Student: The target is the peroxide-responsive repressor PerR from Acidithrix: MNSDSRASLFSEKESVDPAARIRAAGARVTPARMMVLETIIRSNGHLSTEEIFSAVGAINSEIHLSTIYRALETLEEIGIVEHVHLGHGKAIYHLSENLHQHLVCESCGSTLEAPPDLSARLELELSARLGFHIRAYHFSILGICQKCWNENNSTEKSKQPQEEETL

The starting minibinder is: NEEAIQKIIDLAKEAAASGDENVKKLGYYTLFGLGWYYYFKYGEEFDFDFDFDFDEDEFSDEDEEIFLRIYELIRALL

Every structure and effect on binding here comes from computation rather than experiment.

What happens with S to G at position 60 and Y to A at position 71?

Tutor: Predicted binding is about unchanged, so the start remains the working design. Loop position 60 only grazes the target's R28 either way. In helix 3, alanine gives up tyrosine's packing against target M34, at no apparent net cost.

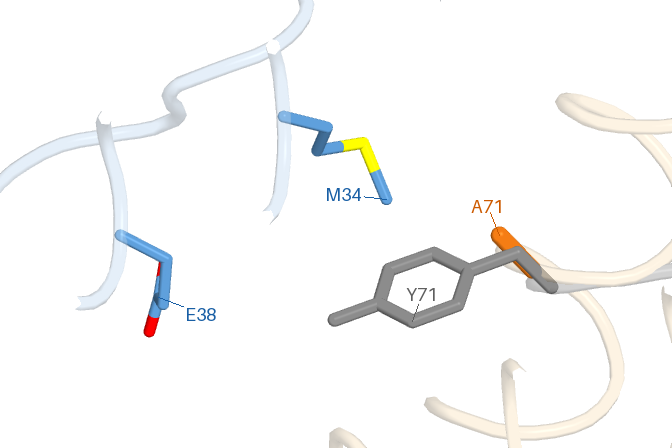
Y to A at position 71 near target M34 and E38, with the old side chain gray, the new orange and target residues blue. These views use one predicted model apiece and draw its polar contacts as dashes; the text counts only contacts that most of the models share.

Student: And W to F at position 36 with F to L at position 67?

Tutor: The calculation favors this variant, and both mutations carry forward. In helix 2, tryptophan lies against target E38 and I59, whereas phenylalanine meets M34, M35 and E38, plausibly suiting those nonpolar methionines. In helix 3, leucine keeps target V29 and P31 and trades M34 for T30. Either mutation could be responsible.

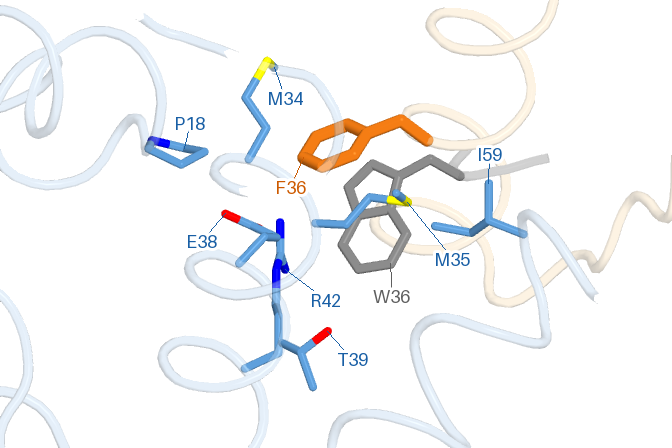
W to F at position 36, with target M34, M35, E38 and I59.

Student: What about G to Q at position 35 and F to M at position 59?

Tutor: They are predicted to improve binding, and both join the working design. Glycine barely reaches target I59, while glutamine hydrogen-bonds to N60. In the loop, methionine loses packing against target R28 but keeps the backbone hydrogen bond to it, still resting on T30 and P31.

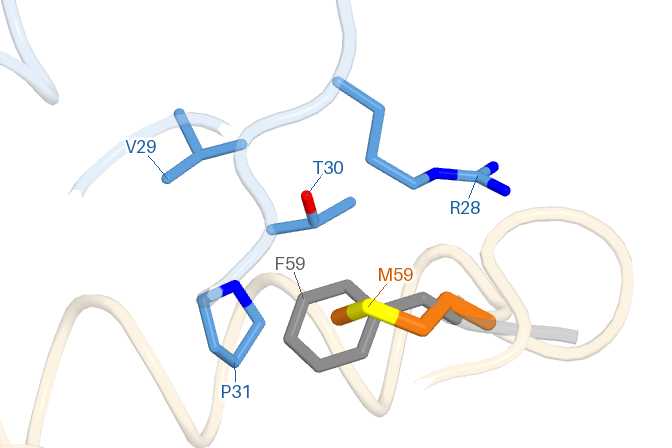
F to M at position 59, with target R28, T30 and P31.

Student: Q to M at position 35 and F to M at position 36?

Tutor: The calculation strongly disfavors them. Position 35 exchanges its hydrogen bond to target N60 for packing against I59. Position 36 keeps target M34, M35 and E38 but loses P18. A flexible chain may fill this patch less well than a ring.

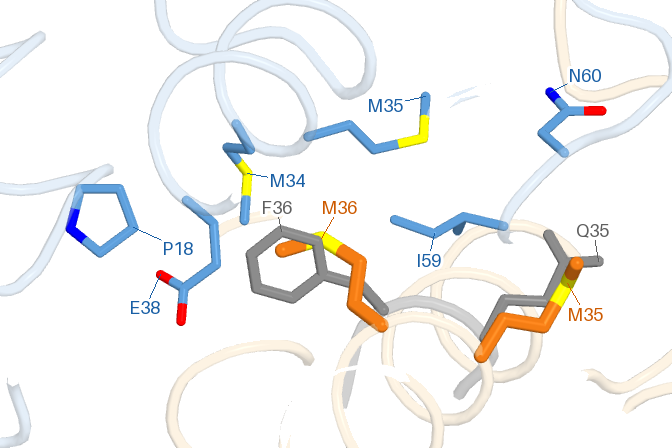
Q to M at position 35 and F to M at position 36, with target M34, M35, I59 and N60.

Student: How about F to D at position 50 and S to L at position 60?

Tutor: These are predicted to impair binding. Both loop positions are peripheral: 50 loses a faint contact with target N60, and 60 still brushes R28. The contacts explain little, though aspartate might repel the target's nearby E62.

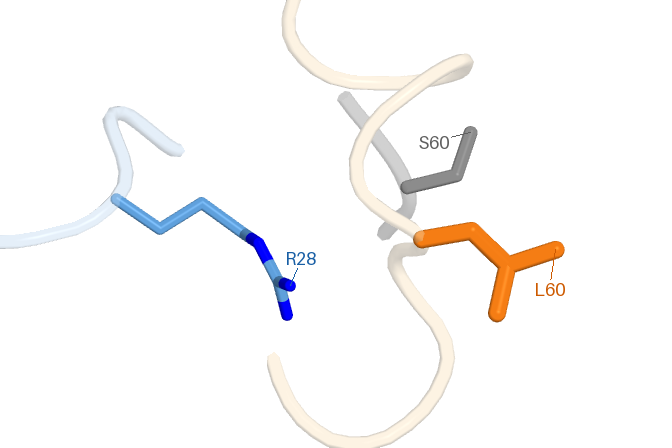
S to L at position 60, beside target R28.

Student: F to V at position 36 with E to F at position 45?

Tutor: This variant is strongly disfavored by the calculation. It has no reliable modelled placement, so its contacts are unknown. The binder's loop residue E45 only skims target A58, whereas F36 is well packed, so losing that ring is a plausible cause.

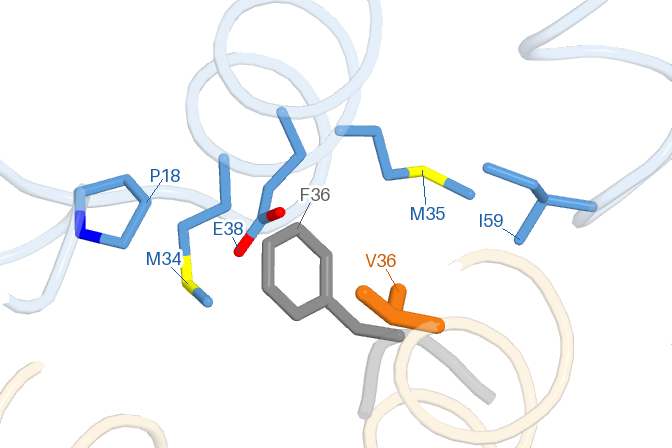
F to V at position 36, with target M34, M35 and E38.

Student: What of F to T at position 36 and Y to E at position 71?

Tutor: Predicted binding is impaired. Small, polar threonine hardly reaches the surface phenylalanine covers, and the binder's F32 loses target M34. Glutamate keeps tyrosine's contact with target M34 but not A19. Reduced nonpolar packing may be the reason.

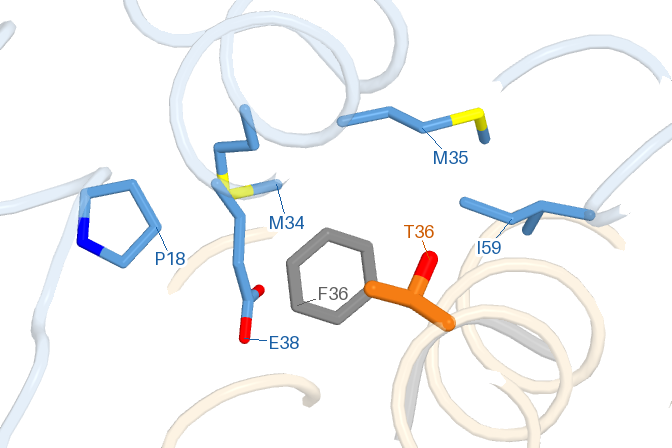
F to T at position 36, with target M34, M35, E38 and I59.

Student: And M to Q at position 59 plus L to W at position 68?

Tutor: The calculation disfavors the pair. Glutamine keeps target T30 but loses P31 and the backbone bond to R28. In helix 3, tryptophan retains target R23 but leaves V29 for A19 and A20. Both may loosen the hold on the target's R28 to P31 stretch.

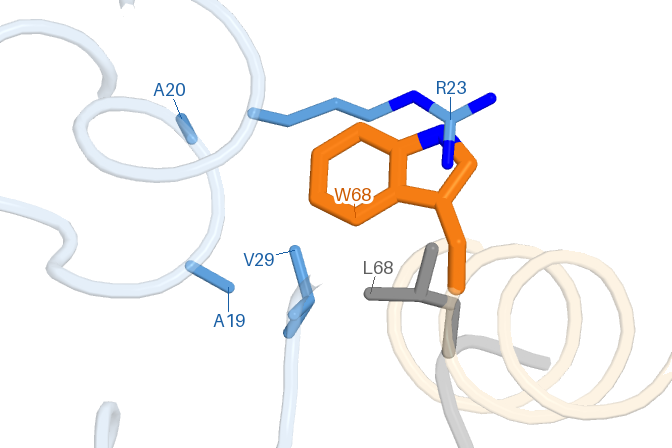
L to W at position 68, with target A19, A20, R23 and V29.

Student: Q to M at position 35 with F to W at position 36?

Tutor: They are predicted to impair binding greatly. Tryptophan touches the same residues as phenylalanine, while methionine replaces the hydrogen bond to target N60 with packing against I59 and N60. The contacts don't explain so large an effect, though both variants with methionine at 35 fare badly.

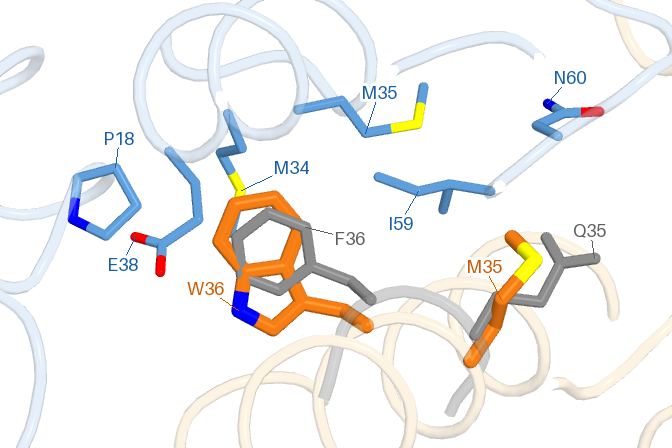
Q to M at position 35 and F to W at position 36, with target M34, M35, I59 and N60.

Student: What about M to F at position 59 and Y to R at position 71?

Tutor: This is disfavored by the calculation. Phenylalanine regains packing against target R28, and arginine trades A19 for a salt bridge to D17. However, the binder's Y29 and F36 lose target P31 and P18, respectively, which may offset those gains.

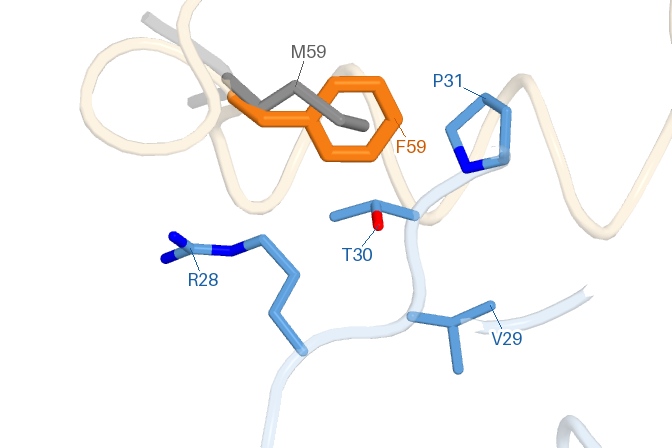
M to F at position 59, with target R28, T30 and P31.

Student: F to L at position 36 and F to V at position 54?

Tutor: Predicted binding is sharply impaired. Leucine keeps target M34, M35 and E38 but loses P18. In the binder's loop, F54 lies against target P31 and I63 and makes a backbone hydrogen bond to T67, while valine holds no lasting contact. Losing either ring could matter.

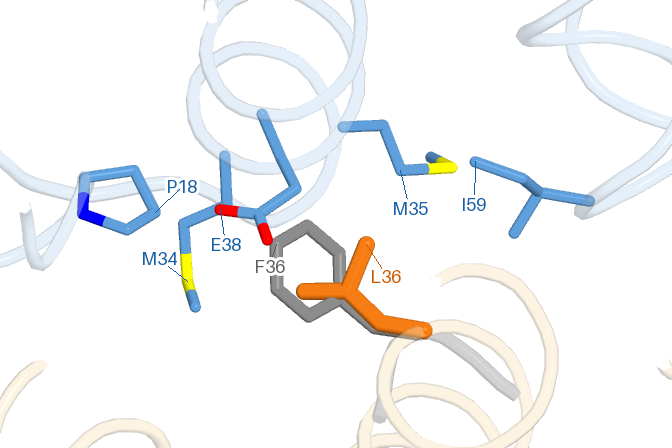
F to L at position 36, with target P18, M34, M35 and E38.

Student: How do E to L at position 45 and E to Y at position 64 fare?

Tutor: The calculation strongly disfavors them, and the variant cannot be placed with confidence. The binder's E45 is marginal, but E64, in helix 3, rests against target R28 and V29 and hydrogen-bonds to the V29 backbone. A bulky, uncharged tyrosine may not fit there.

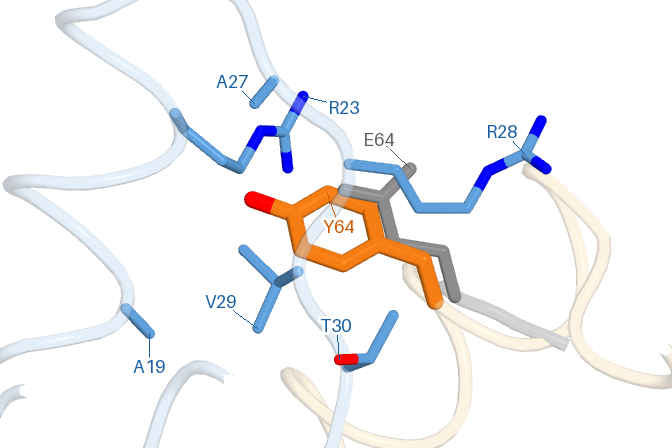
E to Y at position 64, overlaid on the working design's pose, near target R28 and V29.

Student: F to K at position 50 with M to F at position 59?

Tutor: These are predicted to impair binding. Lysine barely reaches target E62, forming no salt bridge. Phenylalanine again adds packing against target R28 while the binder's Y29 loses P31, and Q35 loses its bond to target N60. Neither mutation can be singled out.

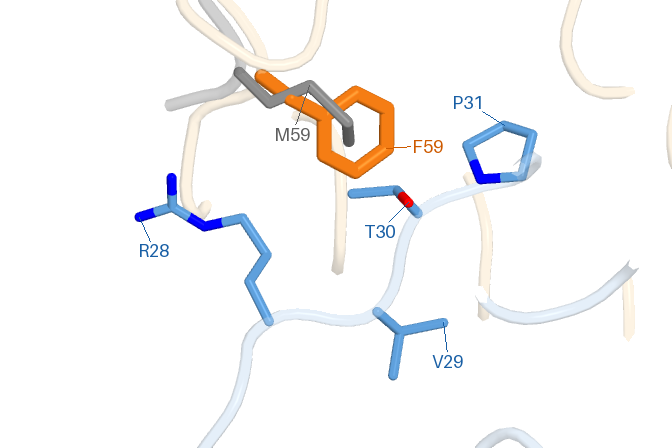
M to F at position 59, beside target R28 through P31.

Student: And Q to A at position 35 with E to Y at position 72?

Tutor: The calculation favors this variant, which becomes the working design. Alanine gives up the hydrogen bond to target N60, so that bond appears dispensable. In helix 3, glutamate has no stable contact, whereas tyrosine packs against and hydrogen-bonds to target D17, which also gains a bond from the binder's Y71. Removing negative charge near that aspartate may help.

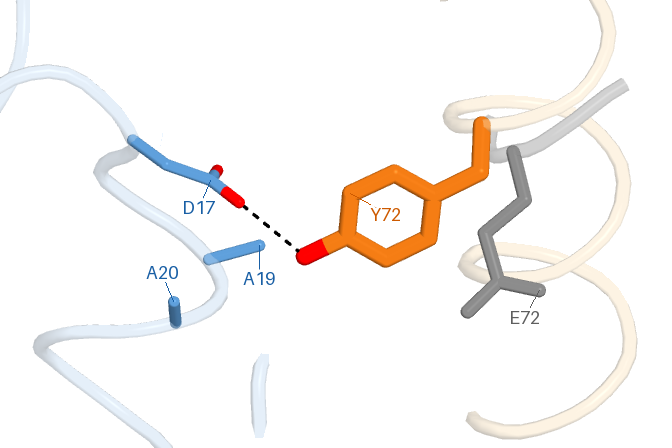
E to Y at position 72, with target D17, A19 and A20.

Student: What about E to D at position 56 and S to T at position 60?

Tutor: Predicted binding stays about level, so neither is kept. In the loop, aspartate preserves the contacts with target T30 and adds a hydrogen bond to the A32 backbone, without evident benefit. Threonine, like serine, only brushes target R28.

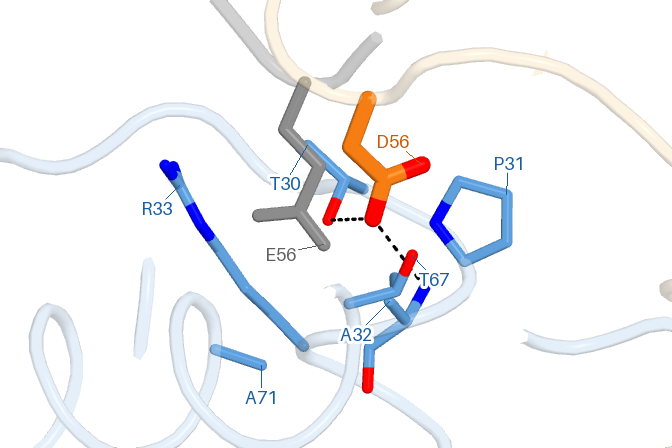
E to D at position 56, with target T30 and A32.

Student: Which design is best overall?

Tutor: The working design, which the calculation strongly favors over the start: NEEAIQKIIDLAKEAAASGDENVKKLGYYTLFGLAFYYYFKYGEEFDFDFDFDFDEDEMSDEDEEILLRIYYLIRALL

Its interface is confidently predicted. It carries G to A at position 35, W to F at position 36, F to M at position 59, F to L at position 67 and E to Y at position 72.

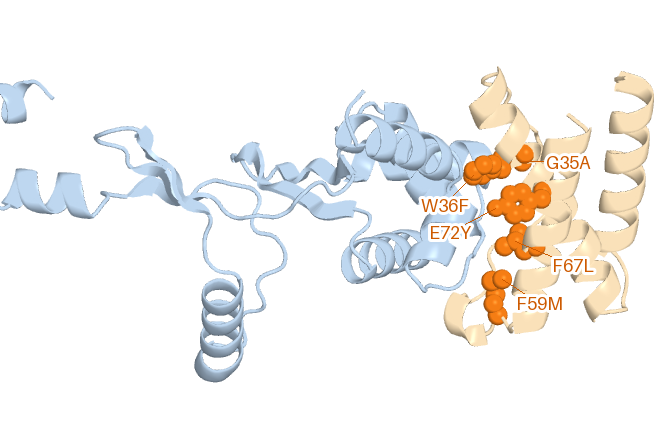
The final complex, with the target pale blue, the binder pale orange and side chains differing from the start as orange spheres.

Student: So what does this target want from a binder?

Tutor: The predictions favor aromatic packing from helix 2: F32 and F36 on the target's M34 and M35, and Y39 and F40 around its I59. Alanine suffices at 35. Along the target's R28 to P31, they favor nonpolar M59, L67 and L68, with acidic D61 and E64 pairing with that arginine. Target D17 takes hydrogen bonds from Y71 and Y72 and a salt bridge from R75.

Because mutations come in pairs, individual preferences are inferences. Still, the predictions argue against replacing the binder's F36, shrinking F54, or placing methionine at 35, glutamine or phenylalanine at 59, or bulky rings at 64 and 68. Variants altering peripheral positions 45, 50 and 60 bring no predicted gain.